User: The target is a peptidase A2 domain-containing protein from Candidatus Pacearchaeota, possibly just one domain of it.

Target sequence: MLVPLQVYDFAGGLRIMAHLFLKAQEPHIFGPIRAIVDTGSPATIIGNGDAERMRISKIQLKNLDTHKNPVAIGGGRMVTKVVKNAEIQIGADFKSQLMDLLVPFQSEEGSSCQPTILGVDFMEKNRLKLFFDPINKQSYFETIE

Starting minibinder sequence: MEGLERLLNEYKDMVVRKLEEAGADPSAARMYFDFIILLLKQGEPEVEIRISFRMLLKFYEDKSPEAVELIKKAQDAAVAYVRRRN

Predicted structure:
Amino acid sequence: MLVPLQVYDFAGGLRIMAHLFLKAQEPHIFGPIRAIVDTGSPATIIGNGDAERMRISKIQLKNLDTHKNPVAIGGGRMVTKVVKNAEIQIGADFKSQLMDLLVPFQSEEGSSCQPTILGVDFMEKNRLKLFFDPINKQSYFETIE
Amino acid sequence: MEGLERLLNEYKDMVVRKLEEAGADPSAARMYFDFIILLLKQGEPEVEIRISFRMLLKFYEDKSPEAVELIKKAQDAAVAYVRRRN
Repeated sequence: MLVPLQVYDFAGGLRIMAHLFLKAQEPHIFGPIRAIVDTGSPATIIGNGDAERMRISKIQLKNLDTHKNPVAIGGGRMVTKVVKNAEIQIGADFKSQLMDLLVPFQSEEGSSCQPTILGVDFMEKNRLKLFFDPINKQSYFETIE
Repeated sequence: MEGLERLLNEYKDMVVRKLEEAGADPSAARMYFDFIILLLKQGEPEVEIRISFRMLLKFYEDKSPEAVELIKKAQDAAVAYVRRRN
């Protein structure tokens, strides 16, 4: 199965972009997200702006497990919380296995504009290969059977 | 952008009403219209707007022909705005 991704200039350069719909129960999350597909990130992380838009509060986050390793972002570190059992939909036809996501909780010089990152954990959990052709601006996931 | 935002909120309300009349859950429509308005305010390119509307249409393609028609009209209005902005 091929899962189409988009390739265009975003945040200072050519990026692989995924249009997601995210669902989780605790905290309740239900909505669209645009994410950067990032093979340099071991984890899938909801960006600060997306978390705020989806109204994930600090109070809700306090009771979640803290991810054991702070995430390096830019020149700083970010403490994240774990949202369990999330479903990620890409486009119309792909639904992920339930998986854990990271949500920012405390960051150095926080930015409200950090994009959501779809990381290597997502690709591993869902057994996906990434194809990326920056010349022809083409990208997709391919399922490994 | 203020005029388009008002128009898109009117489309959102009409879509929600048609979905409710058809017995469908309008939650995704509310989320997508708000998201599309946000993308338009951020100056995002036409491709982002079109993909967002495509995902919204997919949610409801078999639920209400009237809602689908309204979503398509909202898309036309948003795309026209993006093309004029350039």

Advisor: Every structure and outcome here is a computed view of the interface, and none is a laboratory measurement.

User: Ser27, in the binder's second helix, rests on the target's Phe30. Does predicted binding get worse or better with S27R?

Advisor: Much better, most likely, and this becomes the best design so far. Arg27 still lies against Phe30, while the binder's Phe35 picks up the target's Arg34 and its Lys58 leaves the target's Ala92. Arginine's long chain and flat, charged tip may cover an aromatic ring better than serine can.

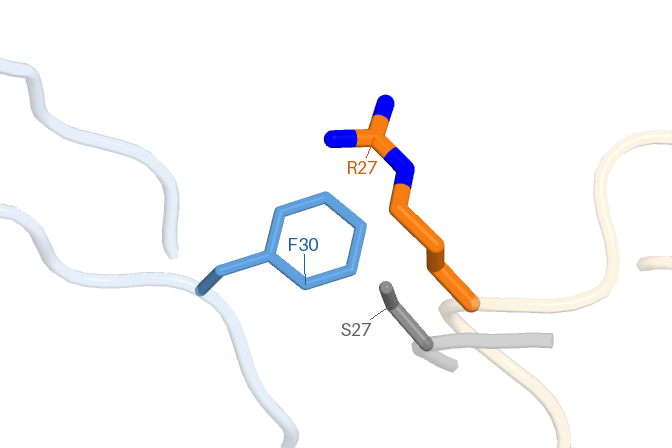
S27R beside the target's Phe30, with the old side chain gray, the new one orange and target residues blue. These views use one predicted model apiece and draw its polar contacts as dashes; a bond that most other predictions lack is treated as absent in the text.

User: Glu48, in the binder's third helix, hydrogen-bonds to the target's Tyr8 and His19, packs against Tyr8 and Arg34, and forms a salt bridge with Arg34. Does E48R improve affinity?

Advisor: No, predicted affinity drops sharply. The candidate has no reliable docked position, so its contacts cannot be read. The likely problem is charge reversal, which removes the salt bridge and puts a positive group next to the target's positive Arg34.

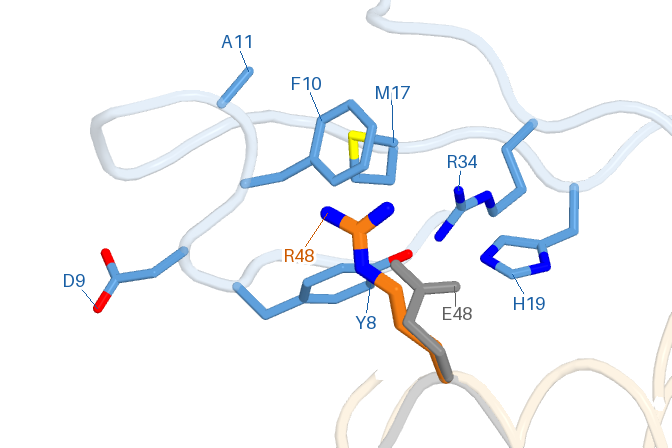
E48R laid onto the earlier design's pose, near the target's Tyr8, His19 and Arg34.

User: Further along that helix, Phe59 touches the target's Phe21 and Gln89. How does F59Y fare against the best design so far?

Advisor: It is predicted to fare far worse. Tyr59 leaves both partners and only grazes the target's Lys23 and Phe30. The binder's Phe35 also loses the target's Arg34, and its Ile51 loses Tyr8. The added hydroxyl may fit poorly where the plain ring sat, displacing the binder.

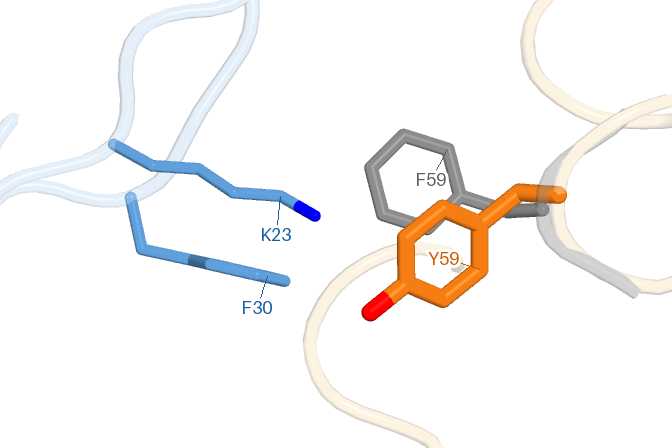
F59Y with the target's Lys23 and Phe30, the old binder laid onto the new pose.

User: The binder's Ile51, also in the third helix, sits against the target's Gln6, Tyr8 and His19. Is binding worse or better with I51Y?

Advisor: Much worse, most likely. No dependable pose emerges. Isoleucine is compact and branched, and a long, rigid tyrosine probably cannot fit between the helix and these target strands.

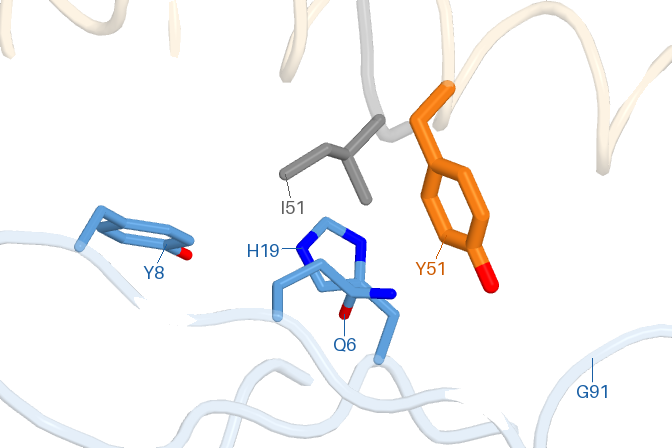
I51Y with the target's Gln6, Tyr8, His19 and Gly91.

User: The binder's loop residue Glu44 forms a salt bridge with the target's Arg34. Glu48 engages Arg34, Tyr8 and His19, and Ser52 just brushes His19. Does E44A+E48K+S52G improve affinity?

Advisor: No, computed affinity falls steeply, and the binder's placement becomes uncertain. Arg34 loses its acidic partners and would face a lysine, while glycine may loosen the helix. The charge reversal echoes E48R, but these substitutions cannot be judged separately.

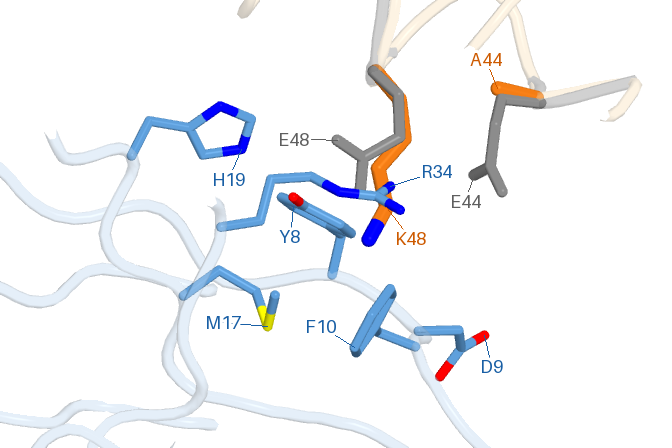
E48K+E44A laid onto the earlier design's pose, near the target's Tyr8, His19 and Arg34.

User: Met55, in the binder's third helix, leans on the target's His19. How does M55E compare with the best design so far?

Advisor: It fares far worse in the prediction. Glu55 hardly reaches the target's His19 and Gly91. The binder's Glu44 adds packing with Arg34, but its Ala28 loses Phe21 and its Ile51 loses Tyr8. This spot seems to need a nonpolar chain, since partly burying a carboxylate costs it favorable contact with water.

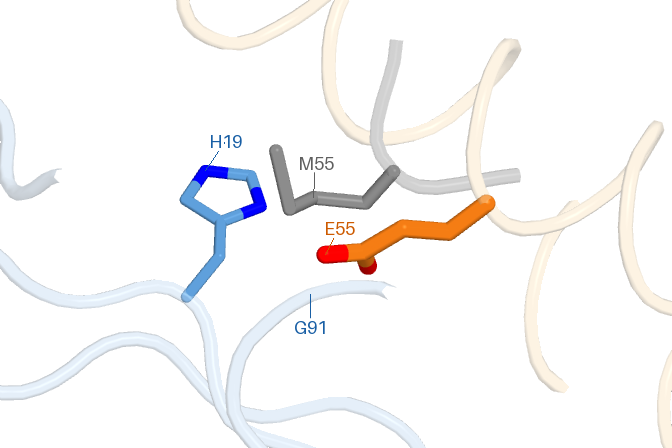
M55E with the target's His19 and Gly91.

User: Glu44's contact is its salt bridge to the target's Arg34. Does binding get worse or better with E44W?

Advisor: Worse, most likely, although Trp44 spreads over the target's Tyr8, Phe10, Met17 and Arg34. The binder's second helix shifts its contacts too: Arg27 and Tyr32 gain hydrogen bonds to the target's His28 and His19, Ala28 trades Phe21 for Phe30, Met31 loses Gly31, and Phe35 loses Arg34. The new surface apparently does not repay that rearrangement and the lost charge pair.

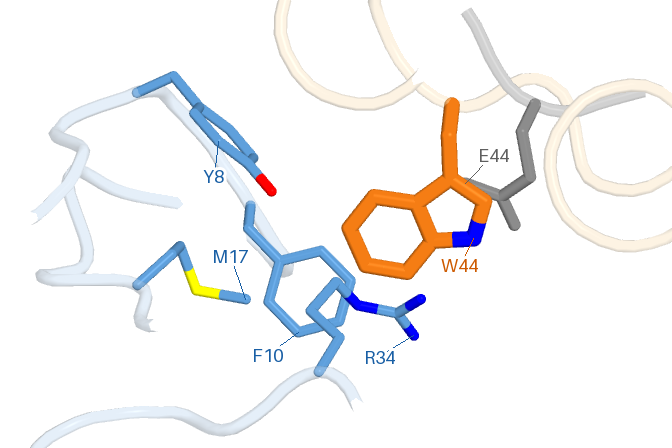
E44W with the target's Tyr8, Phe10, Met17 and Arg34.

User: Ala28, in the binder's second helix, touches the target's Phe21. Does A28V improve affinity?

Advisor: No, predicted affinity is about steady, and the substitution is not kept. Val28 lies on the target's Phe30 instead. The binder's Tyr32 and Phe35 gain contact with the target's His19, but Met31 leaves Gly31, Phe35 leaves Arg34, and Glu48 loses its salt bridge. The gains and losses appear to cancel.

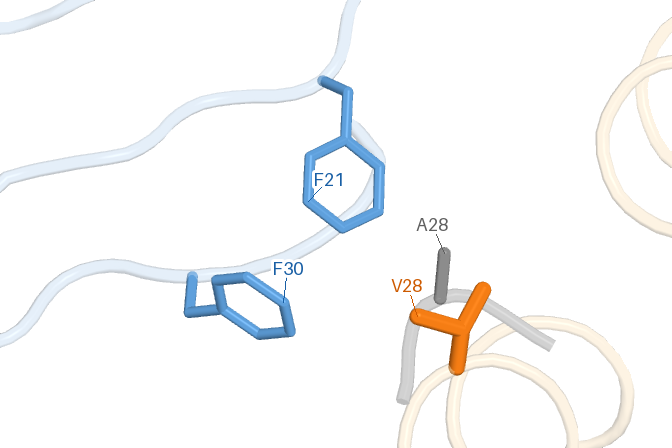
A28V with the target's Phe21 and Phe30.

User: With the binder's Phe59 resting on the target's Phe21 and Gln89, how does F59V fare?

Advisor: It is expected to fare far worse. Val59 makes no lasting contact with the target. The binder's Lys58 regains the target's Ala92, but its Ala28 and Ile51 lose Phe21 and Tyr8, respectively. Valine is probably too short. Together with F59Y, this suggests the site needs both phenylalanine's reach and its nonpolar tip.

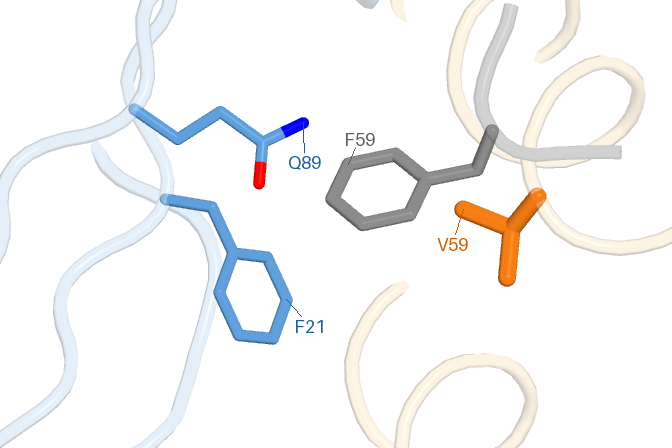
F59V with the target's Phe21 and Gln89.

User: On the binder, Ala28 touches the target's Phe21, Glu48 engages Tyr8, His19 and Arg34, and Arg54 skims Gln6. Is binding worse or better with A28V+E48Y+R54Q?

Advisor: Much worse, most likely, with no trustworthy pose. A28V alone is roughly neutral, so suspicion falls on swapping the acid at 48 for a bulky ring, though R54Q or the combination could contribute.

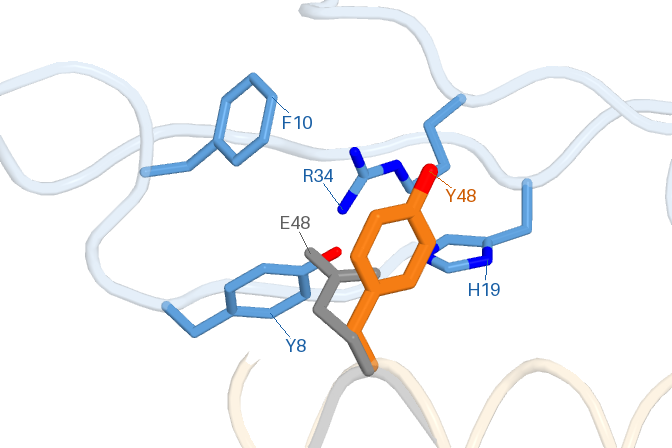
E48Y laid onto the earlier design's pose, with the target's Tyr8, Phe10, His19 and Arg34.

User: Met31, in the binder's second helix, contacts the target's Phe21, Phe30 and Gly31. Does M31A improve affinity?

Advisor: Yes, predicted affinity improves, and this candidate, which retains S27R, is now the best design so far. Ala31 keeps only the Phe21 contact, so added packing does not explain the gain. Methionine may crowd the target's strand, whereas alanine leaves room and suits a helix well.

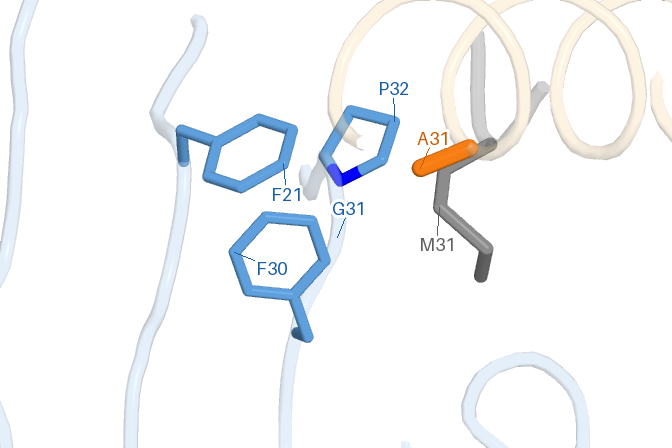
M31A with the target's Phe21, Phe30, Gly31 and Pro32.

User: The binder's Ile51 still meets the target's Gln6, Tyr8 and His19. How does I51Q compare with the best design so far?

Advisor: It fares far worse in the model. Gln51 holds on to His19 alone. The binder's Met55 and Lys58 pick up the target's Gly91 and Ala92, while its Phe59 loses Gln89. A flexible, polar amide seems a poor replacement for isoleucine's snug hydrocarbon surface.

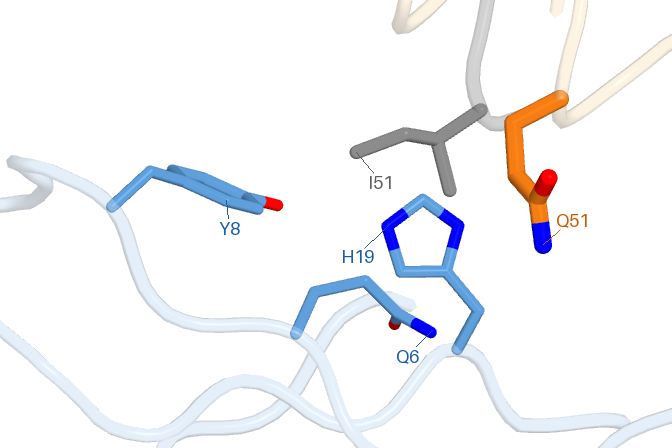
I51Q with the target's Gln6, Tyr8 and His19.

User: The binder's Ala28 touches the target's Phe21, its Tyr32 covers Phe21 and Pro32, and its Ile51 meets Gln6, Tyr8 and His19. Is binding worse or better with A28M+Y32L+I51L?

Advisor: Much worse, most likely. Met28 reaches both Phe21 and Phe30, but Leu32 keeps only Pro32, and Leu51 gives up Tyr8. The binder's Phe59 also leaves Phe21, although its Met55 gains that ring and its Lys58 gains Ala92. Losing aromatic packing around Phe21 is a plausible cause, but no single substitution can be blamed.

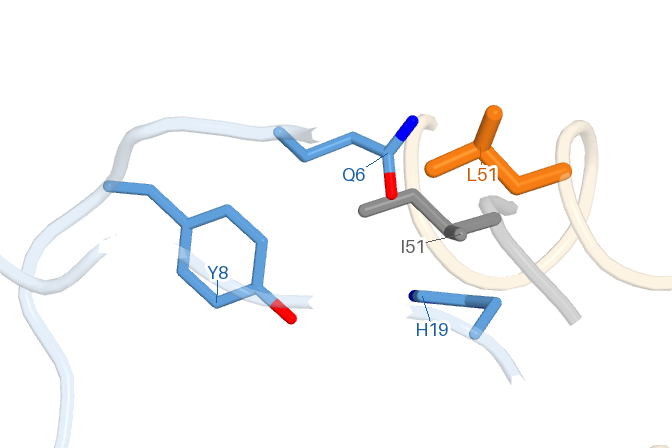
I51L with the target's Gln6, Tyr8 and His19.

User: The binder's Tyr32 lies on the target's Phe21 and Pro32. Glu44 and Glu48 both form salt bridges with Arg34, and Glu48 also packs against it and hydrogen-bonds and packs with Tyr8. Does Y32F+E44A+E48D improve affinity?

Advisor: Yes, computed affinity improves, and all three substitutions join the best design so far. Phe32 keeps tyrosine's partners, and Ala44 only grazes Arg34. Asp48 retains the salt bridge while packing and hydrogen-bonding with both Tyr8 and His19.

Elsewhere, the binder's Ala28, Phe35 and Leu39 gain the target's Phe30, Ile33 and Arg34, respectively, while Ala31 loses Phe21, Ile51 loses Tyr8 and Phe59 loses Gln89. The shorter acid may let the binder seat more closely, but the credit belongs to the set. The salt bridge from position 44 appears dispensable here.

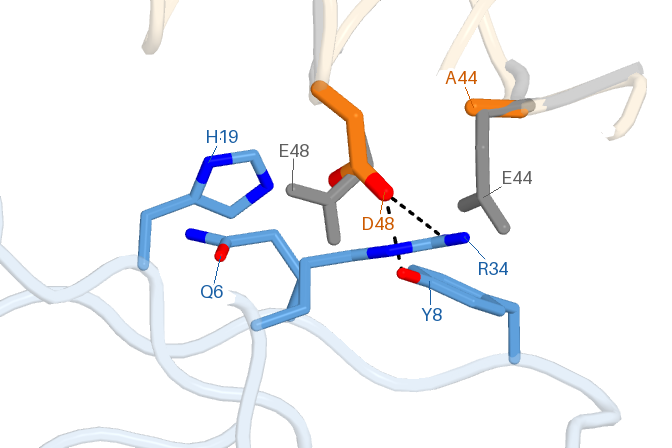
E48D+E44A with the target's Gln6, Tyr8, His19 and Arg34, the old binder laid onto the new pose.

User: The binder's Ala31 now only brushes the target's Phe30, Gly31 and Pro32. How does A31F fare?

Advisor: It is predicted to fare far worse. Phe31 does press against Phe30 and Pro32, but the binder's Arg27 loses its hold on Phe30. The ring probably acts as a wedge, which fits the earlier gain from shrinking methionine to alanine.

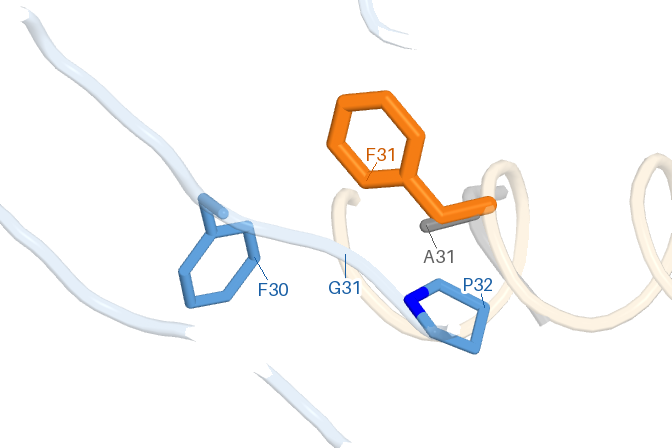
A31F with the target's Phe30, Gly31 and Pro32.

User: The binder's Ala28 now sits on the target's Phe30. Does binding get worse or better with A28N?

Advisor: Worse, most likely. Asn28 touches the same ring, so the contacts do not explain the drop. Since valine is tolerated in an earlier design, the trouble may be a polar amide against a nonpolar surface.

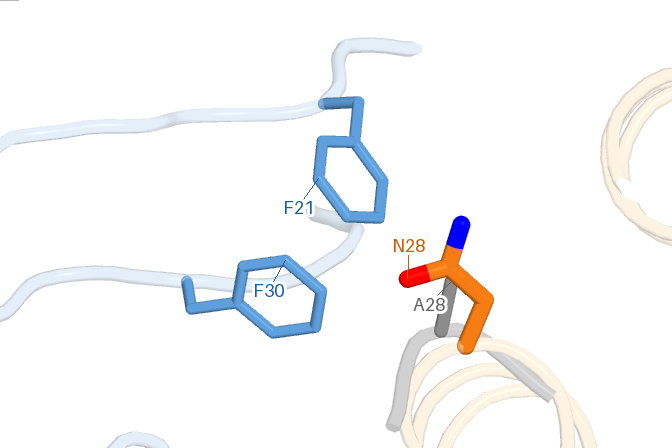
A28N with the target's Phe21 and Phe30.

User: The binder's Arg27 and Ala28 both lie against the target's Phe30, and its Ala44 lightly touches Arg34. Does R27Q+A28M+A44T improve affinity?

Advisor: No, predicted affinity drops heavily, and the model finds no convincing placement. Removing arginine and enlarging its neighbor could spoil the fit around Phe30, though the effect of A44T cannot be separated out.

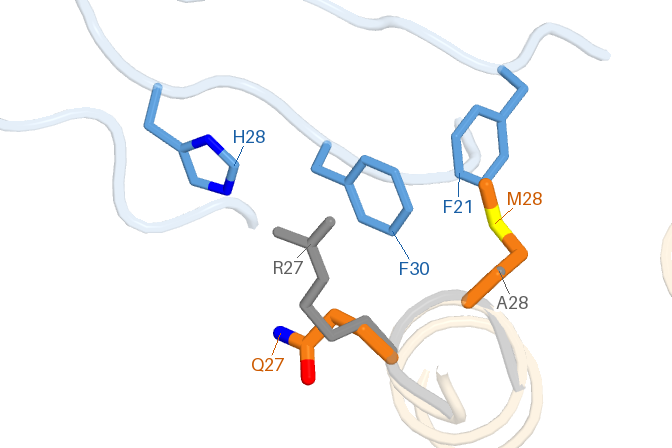
A28M+R27Q laid onto the earlier design's pose, with the target's Phe21, His28 and Phe30.

User: Which design is best overall?

Advisor: The one carrying S27R+M31A+Y32F+E44A+E48D. It is predicted to bind far better than the starting design, with a confidently modelled interface.

Its sequence is: MEGLERLLNEYKDMVVRKLEEAGADPRAARAFFDFIILLLKQGAPEVDIRISFRMLLKFYEDKSPEAVELIKKAQDAAVAYVRRRN

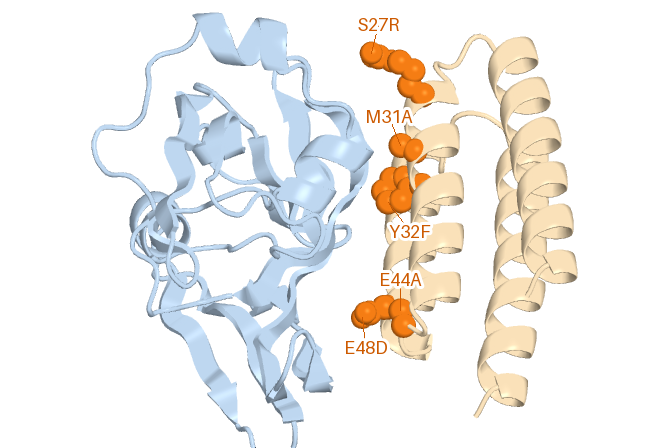
The whole final complex, with the target pale blue, the binder pale orange and side chains that differ from the start as orange spheres.

User: What does this target want from a binder?

Advisor: The predictions favor two helices lying across the target's strands. On the binder's second helix, they favor arginine at 27 and a small nonpolar residue at 28 against the target's Phe30, alanine at 31, and an aromatic ring at 32 over Phe21 and Pro32. The binder's Phe35, Leu38, Leu39 and Gln42 extend the interface toward the target's Arg34 and Arg53, though none is varied here.

On the third helix, they favor an acid at 48 facing the target's Tyr8, His19 and Arg34, with aspartate in the best combination. Nonpolar packing comes from Ile51 against the target's Gln6 and His19, Met55 against His19 and Gly91, and Phe59 against Phe21.

They disfavor positive charge at 48, large rings at 31, 44 and 51, polar replacements at 28, 51 and 55, and either shortening Phe59 or giving it a hydroxyl. On this surface, a close fit appears to matter more than extra contact.